The target was the DUF6699 domain-containing protein from Strophariaceae.

Target sequence: MTELIINPLLAYSQHDLAPQSLGGPFPCPIVWDMRRPTEYVHYIGSGQPLTFADLAQLATQPLRESLEITCGFFPGDWPIKITRPAGITVTDVLEAICASMLRRISHAEWNALSEREQGRIKKEFDARWQAADDGGECRQNGVLRKDCLLQHTLFGGLSVYPGMQDKLILSVRRAR

Starting minibinder sequence: MLEELLRAFQEGTLQEMIAAAEQGNDDAIRKLLRELFGVPEELLEDDETFHEYKFIFFEAMANLFQRLHRERRQ

Backbone model:
């Protein structure tokens, strides 16, 4: 039985957790603010964008035609489901996360948030539409999932859920 | 925090609460922070403080999952 291996470009990579490992290196080799398009993904050290060859790599070994990505840090139950009969690629993963972040938050999800959380997210939403060239339309379209990330907007890598070959856990990092 | 979480996961204690926390259930996360990690309840009432502990909790979970997965590969 082969255990799933996540492409190193996407993999959460962390040494044994030390009690004071704060302010350490990023947990994966790419830097990406998930609120931005995937073209802004770049290597942490060099700052260079990913190449077409990098993006075309399979996301996992062995390849998977179907994956589900979840993140417990998100304020909602937002599973990201990916299907690709030829095998899910690095690009497919990044694009699926990006597309999920562009979805509107539902009224039920909004109403389940505390008043304080709603206020913090509204500040992110207001900053977004006030900066947009099409601000009136952005305002009318409402709060997006990406407005809810607050300070933890960076992609932090993927981990395999123990005992499940098709479920990955997304980590996030604080933006600074 | 990792060692306490690893012990709870291996012993099968709090499995339902850990699963709920993984799905973003903030009440489950708060309960785990209080009961497993001893975080005072008054600290968790502040949203910014809770968010920092939530981040630390999920960093520990990712580390645990990576270790458990690595062990399976061997």
């Amino acid at each position: 039985m082969t255990e799933l291996i996540i492409n190193p470009l996407l993999a959460y990579s962390q040494h044994d957790l030390a009690p004071q490992s704060l302010g350490g290196p990023f947990p994966c080799p790419i830097v990406w603010d998930m609120r931005r398009p995937t073209e802004y993904v770049h290597y942490i050290g060099s700052g260079q964008p990913l190449t077409f060859a990098d993006l075309a790599q399979l996301a996992t070994q062995p390849l998977r035609e179907s994956l589900e990505i979840t993140c417990g840090f998100f304020p909602g139950d937002w599973p990201i489901k990916i299907t690709r009969p030829a095998g899910i690629t690095v690009t497919d993963v990044l694009e699926a996360i990006c597309a999920s972040m562009l979805r509107r938050i539902s009224h039920a999800e909004w109403n389940a948030l505390s008043e304080r959380e709603q206020g913090r997210i509204k500040k992110e939403f207001d900053a977004r539409w006030q900066a947009a060239d099409d601000g009136g339309e952005c305002r009318q379209n409402g709060v997006l999932r990406k407005d809810c990330l607050l300070q933890h907007t960076l992609f932090g890598g993927l981990s395999v859920y123990p005992g499940m070959q098709d479920k990955l856990i997304l980590s996030v990092r604080r933006a600074r | 925090m990792l060692e306490e979480l690893l012990r709870a996961f291996q012993e099968g204690t709090l499995q339902e609460m850990i699963a709920a926390a993984e799905q973003g259930n903030d009440d489950a996360i708060r309960k785990l922070l209080r009961e497993l990690f001893g975080v005072p309840e008054e600290l968790l009432e502040d949203d910014e403080t809770f968010h920092e502990y939530k981040f630390i909790f999920f960093e520990a979970m990712a580390n645990l999952f990576q270790r458990l997965h690595r062990e399976r590969r061997q």

All structures and binding outcomes described here were computed, not measured.

The first design carried p.His51Tyr, and the modelled interaction got stronger. In binder helix 5, His51 had only grazed target Phe73, Glu117 and Arg120. Tyrosine packed against target Phe73, Leu150, Gln151 and His152, and hydrogen-bonded to His152 and the backbone of Leu149 and Gln151. Its longer, hydroxyl-tipped side chain probably reached a loop that histidine could not. This design became the template, the best so far and the basis for further changes.

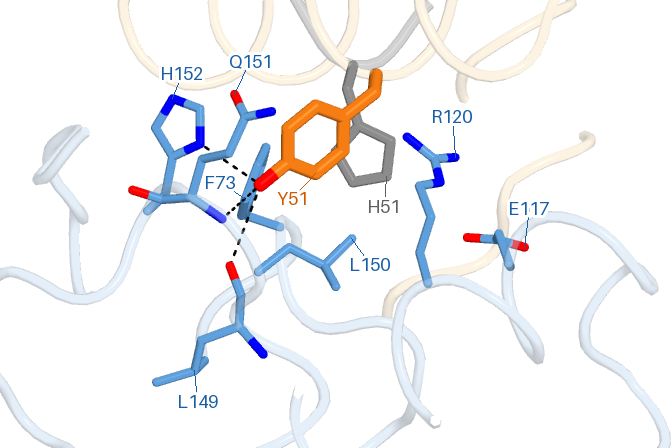
p.His51Tyr beside target Phe73 and Leu149 to His152, with the old side chain gray, the new one orange and target residues blue. Only one of the repeated predictions is pictured each time, with dashes for its possible hydrogen bonds; the description keeps to bonds found in a majority of the models.

With p.Ala21Pro/p.Arg73Asn came a predicted loss. Ala21 in helix 2 had brushed target Gly72, whereas proline, which tends to disrupt helices, made no lasting contact. At the end of helix 5, Arg73 had lain against target Glu3 and Ile5, but the shorter asparagine reached only Glu3. Either change could have been responsible, and neither was kept.

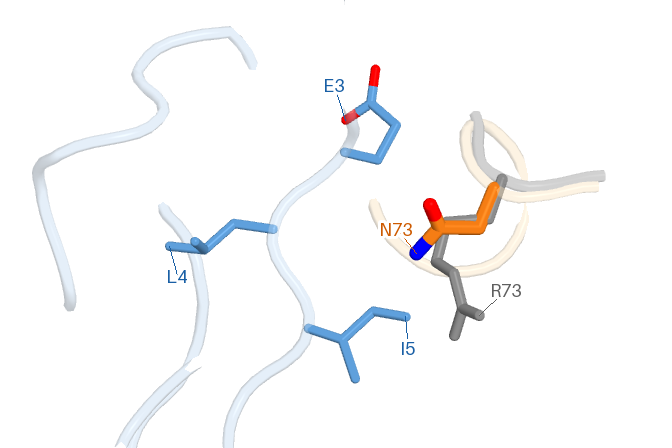
p.Arg73Asn near target Glu3, Leu4 and Ile5.

The pair p.Gln23Arg/p.Asn63Asp gave a predicted gain. Both original residues had made only marginal contact. Arg23 in helix 2 now packed against target Asp77, a complementary charge, although it also approached the positive Lys167. Asp63 in helix 5 hydrogen-bonded to target Tyr12 and rested against Tyr12 and Gln14. Their contributions could not be separated, and both entered the template.

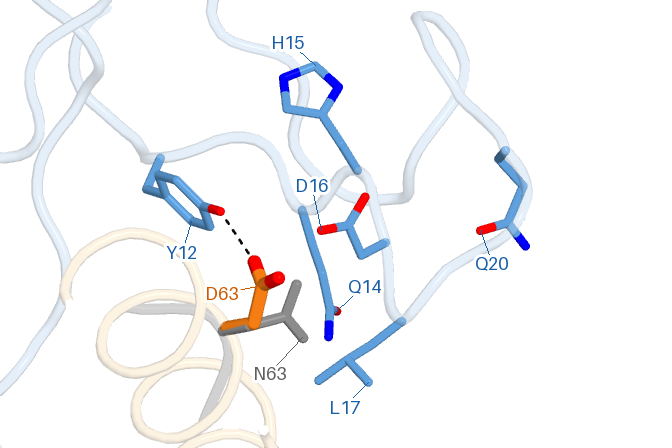
p.Asn63Asp near target Tyr12, Gln14 and His15.

Under p.Arg23Gln/p.Tyr51His/p.His69Asn/p.Arg72Ala, the modelled interaction got weaker. Gln23 still touched target Asp77, but His51 traded the tyrosine's network for a hydrogen bond to target Arg120. His69 had packed against target Glu3, Leu4 and Val160 and bonded to the Leu4 backbone, while asparagine offered only a bond to the Val160 backbone. Ala72 gave up the salt bridge to target Glu3. Undoing the previously favorable Tyr51 probably explained part of the loss, and the template was retained.

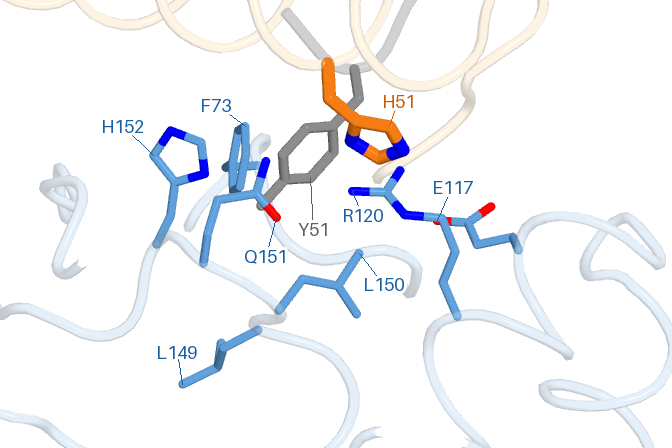
p.Tyr51His among target Phe73, Arg120 and Leu149 to His152.

The single change p.Arg23Tyr produced a large predicted loss. Tyrosine kept the contact with target Asp77 and added Thr70, but it removed a positive charge beside the aspartate. Elsewhere, binder Glu22 lost its backbone hydrogen bond to target Gly72, Phe9 left target Pro162, and Tyr51 lost its bond to the Gln151 backbone. The rigid ring may have shifted the binder's seating, and Arg23 stayed.

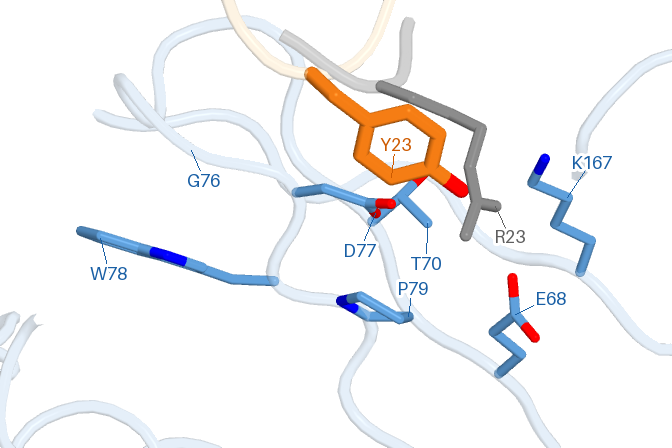
p.Arg23Tyr near target Thr70, Asp77 and Lys167.

For p.Glu22Tyr/p.Gly24Phe/p.Lys54Tyr, the modelled interaction got much weaker, and the binder could not be placed reliably. In the template, Glu22 had bonded to target Gly72 through its backbone and packed against Tyr161. Gly24, in the loop after helix 2, had skimmed target Gly72 and Phe74 to Gly76, and Lys54 in helix 5 had packed against target Phe73 and bonded to its backbone. The added rings may have crowded this surface, but none could be singled out, and all were dropped.

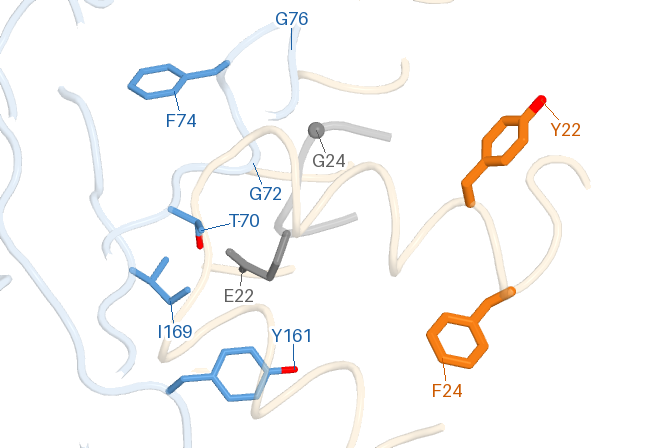
p.Glu22Tyr/p.Gly24Phe, laid onto the template's pose, near target Gly72, Phe74 and Tyr161.

A predicted gain followed p.Gln66Val. Gln66 in helix 5 had packed against target Tyr12 and Gln14 and hydrogen-bonded to the Tyr12 backbone. Valine kept the packing without the bond. A compact nonpolar side chain may have been cheaper to bury there than a flexible amide, although the contacts alone did not explain the gain. Val66 joined the template.

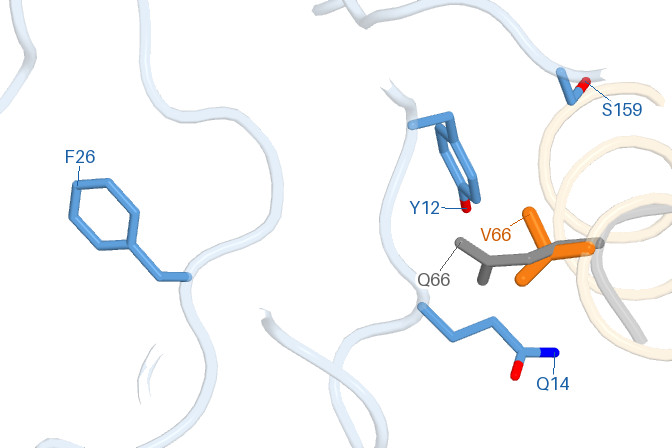
p.Gln66Val beside target Tyr12 and Gln14.

The combination p.Gly24Leu/p.Phe55Asp/p.Ala62Arg/p.Phe65Leu brought a large predicted loss and left the binder's position uncertain. Along helix 5 of the template, Phe55 had packed against target Phe73 and His152, Ala62 against Tyr12, and Phe65 against Tyr161, Pro162 and Ile169. The design removed these aromatic rings, put a long charged residue in place of the alanine, and added bulk at loop position 24. Any of these could have spoiled the fit, and the template was unchanged.

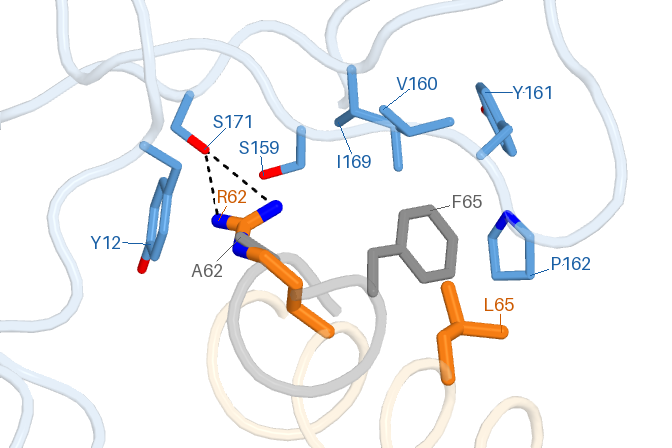
p.Ala62Arg/p.Phe65Leu near target Tyr12, Tyr161, Pro162 and Ile169.

The modelled interaction got weaker with p.Arg23Ala/p.Tyr51Asp/p.Arg72Ala. The alanines surrendered salt bridges, to target Glu68 and Asp77 at position 23 and to target Glu3 at position 72. Asp51 paired with target Arg120 but abandoned the tyrosine's contacts with Phe73 and Leu149 to His152. New contacts elsewhere, including a salt bridge from binder Glu22 to target Lys167, apparently did not compensate, and the design was set aside.

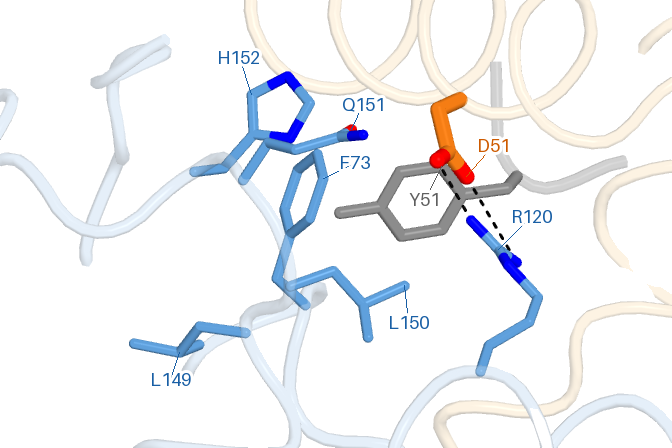
p.Tyr51Asp near target Phe73, Arg120 and His152.

On its own, p.Glu22Tyr left the modelled interaction essentially unchanged. Glu22 had made a backbone bond to target Gly72 and packed against Ile169. Tyrosine bonded through its backbone to target Thr70 instead and lay against Gly72, Tyr161 and Ile169. Binder Arg23 gained a backbone bond to target Asp77, while Lys54 lost its bond to target Phe73, so the exchanges may have cancelled. Glu22 remained, but the ring's tolerance here pointed toward positions 24 or 54 in the earlier design with three added rings.

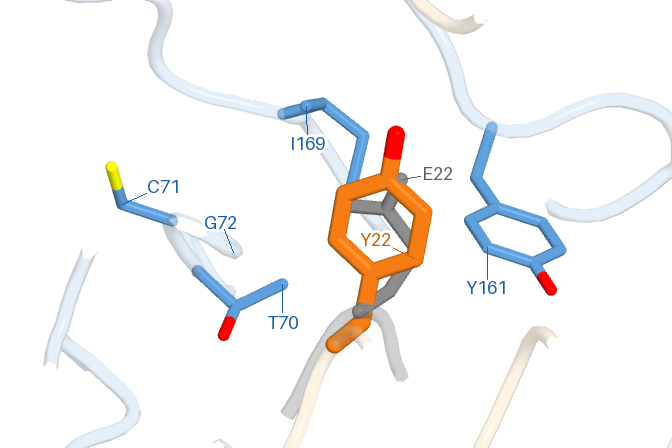
p.Glu22Tyr among target Thr70, Gly72, Tyr161 and Ile169.

Introduced alone, p.Tyr51Asp caused a large predicted loss. Aspartate again formed a salt bridge with target Arg120, and binder Asp47 gained one with target Arg116. In this setting, those pairs seemed a poor substitute for the tyrosine's packing against target Phe73, Leu150 and His152 and its hydrogen bonds to that region. Why the loss exceeded that seen alongside the two alanines was unclear. The template kept Tyr51.

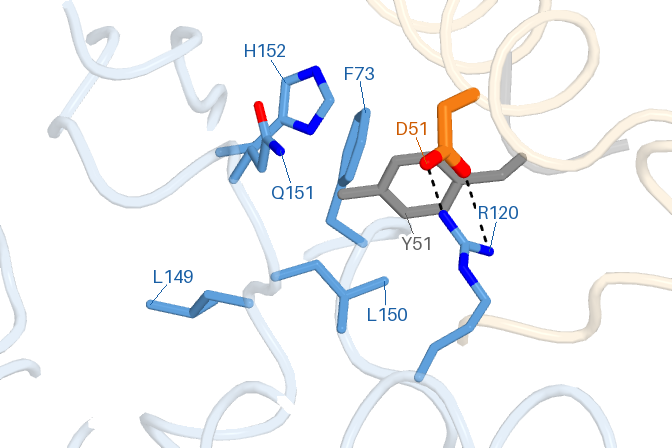
p.Tyr51Asp with target Arg120, Phe73 and Leu149 to His152.

There was no appreciable predicted change with p.Glu59Thr. Glutamate and threonine at this helix 5 position both made only glancing contact with target Tyr12, which probably explained the indifference. Binder Glu22 picked up contacts with target Thr70 and Lys167 without evident benefit, and the change was not adopted.

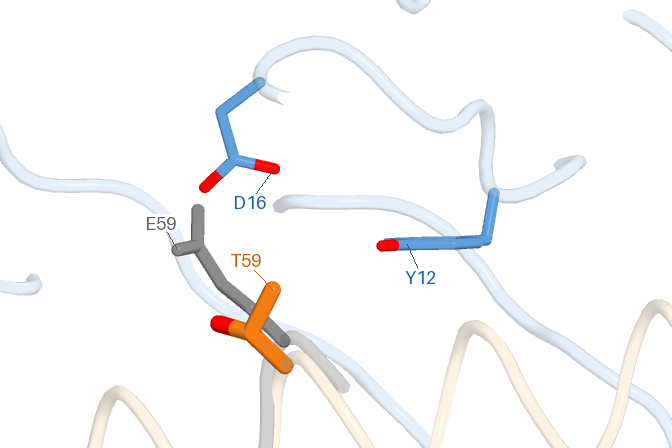
p.Glu59Thr near target Tyr12 and Asp16.

The reversion p.Asp63Asn made little difference to the modelled interaction. Both side chains packed against target Tyr12 and hydrogen-bonded to it, and asparagine exchanged a bond with target Gln14 for contact with His15. The site seemed to need a small polar group more than a negative charge. This hinted that Arg23 had mattered more in the earlier paired gain, though the template had since changed. Asp63 was retained.

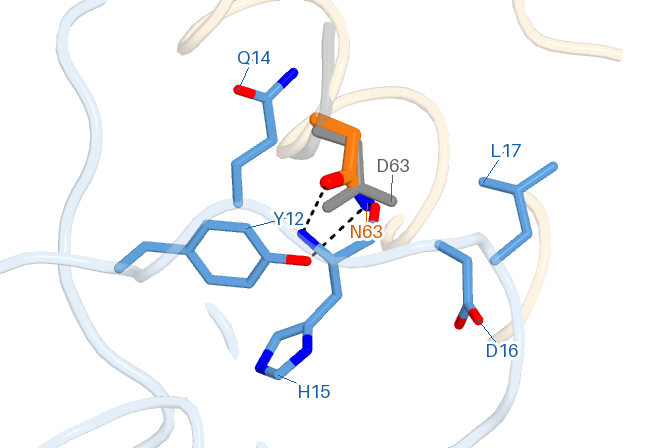
p.Asp63Asn beside target Tyr12, Gln14 and His15.

With p.Phe9Trp/p.Glu22Tyr/p.Glu59Thr, the modelled interaction got stronger. Phe9 in helix 1 had by now only grazed target Pro162, whereas the larger tryptophan packed against both Tyr161 and Pro162. Tyr22 lay against target Thr70, Gly72, Tyr161 and Ile169, and Thr59 remained peripheral. Because the latter two changes had each been neutral, Trp9 was a plausible source of the gain, but it was never tested alone and the changes may have cooperated. All three passed into the template.

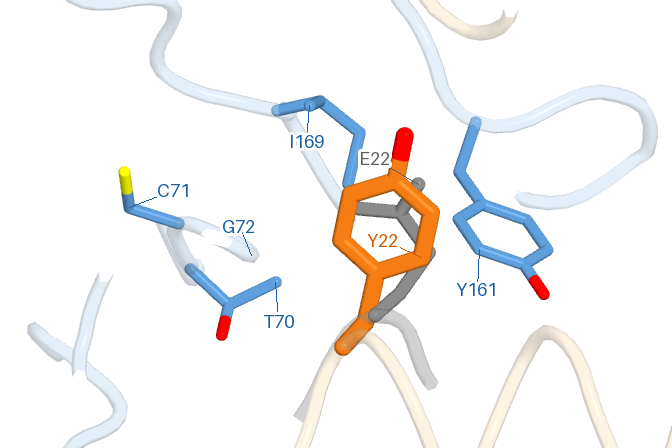
p.Glu22Tyr against target Thr70, Gly72, Tyr161 and Ile169.

A large predicted loss accompanied p.Ala19Trp/p.Asp47Trp/p.Ala62Tyr, although each new ring found contacts. Trp19 in helix 2, where alanine had only brushed target Tyr161, packed against Tyr161 and Pro162, while binder Trp9 lost both. Trp47 spread from target Arg116 to Glu117 and Arg120, removing an acidic group from beside the arginines. Tyr62 reached beyond target Tyr12 to Ile169 and Ser171, and binder Tyr22 lost its bond to target Thr70. The added bulk probably displaced existing contacts, and the design was discarded.

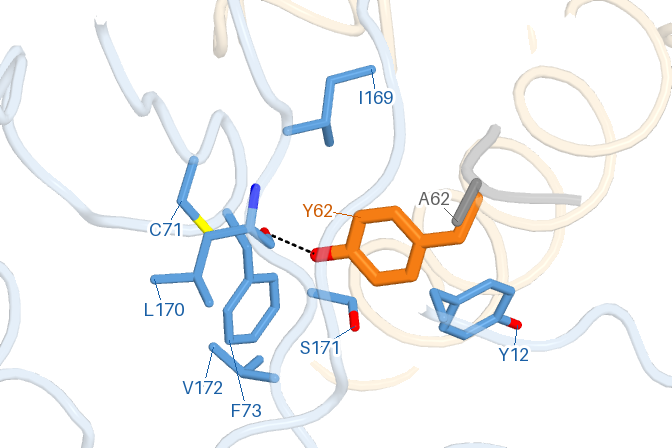
p.Ala62Tyr near target Tyr12, Ile169 and Ser171.

The changes p.Ile18Val/p.Tyr51Asp/p.Glu52Asp/p.Phe55Glu yielded a predicted gain. Val18, like isoleucine, hardly reached target Tyr161. Tyr51, which in this template packed against target Phe73, Arg120 and Leu150 without its former hydrogen bonds, gave way to an aspartate paired with Arg120. Asp52 preserved the salt bridge to target Arg174 and added packing against target Leu22. Phe55 had rested on target Phe73 and His152, whereas Glu55 formed a salt bridge with Arg173 and hydrogen-bonded to His152 and the Arg174 backbone. Binder Asp47 and Glu48 also gained salt bridges, to target Arg120 and Arg174 respectively. Asp51, costly alone, thus appeared workable within an acidic face matching the target's arginines, although no single change could be credited. All four were kept.

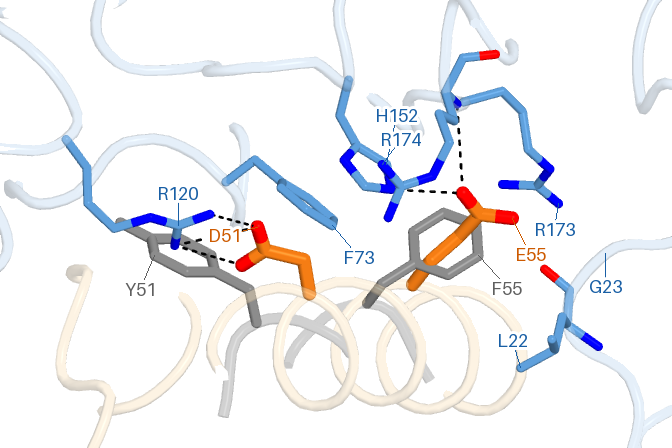
p.Tyr51Asp/p.Phe55Glu near target Arg120, His152, Arg173 and Arg174.

This last design was the best overall, with a confidently modelled interface and a large predicted gain over the starting binder.

Final sequence: MLEELLRAWQEGTLQEMVAAAYRGNDDAIRKLLRELFGVPEELLEDDETFDDYKEIFFTAMADLFVRLHRERRQ

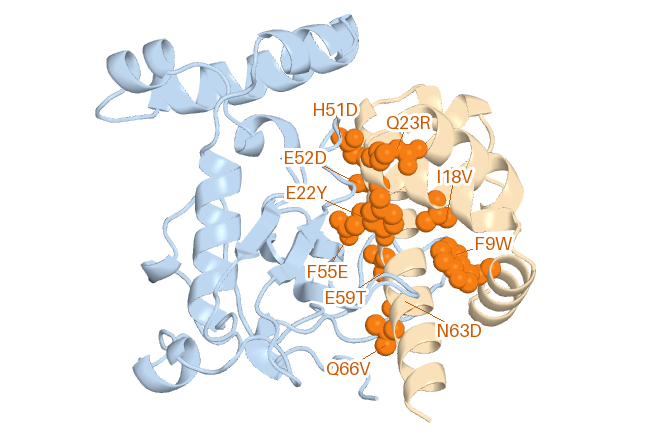
The final complex, with the target pale blue, the binder pale orange and the side chains that differ from the start as orange spheres.

The predictions favored a binder whose helix 5 carried most of the interface. Its first part suited acidic side chains at positions 47, 48, 51, 52 and 55, facing target Arg116, Arg120, Arg173 and Arg174. Tyrosine at 51 was a favorable alternative while Phe55 was present. Further along, Lys54 and Phe58 covered target Phe73, while a small Ala62, a small polar residue at 63 and a compact nonpolar Val66 fitted around target Tyr12 and Gln14. Aromatic residues at 9, 22 and 65 covered the patch around target Pro162 and Ile169. Arginine suited position 23 beside target Asp77, and His69, Arg72 and Arg73 held the target's N-terminal stretch from Glu3 to Ile5.

The predictions disfavored tyrosine at 23 and aspartate at 51 without the accompanying changes. Proline at 21, bulky replacements for Ala19, Gly24, Asp47, Lys54 or Ala62, and shorter residues at 65, 69, 72 or 73 also appeared in designs with predicted losses, though only in combinations, so those cautions were less certain.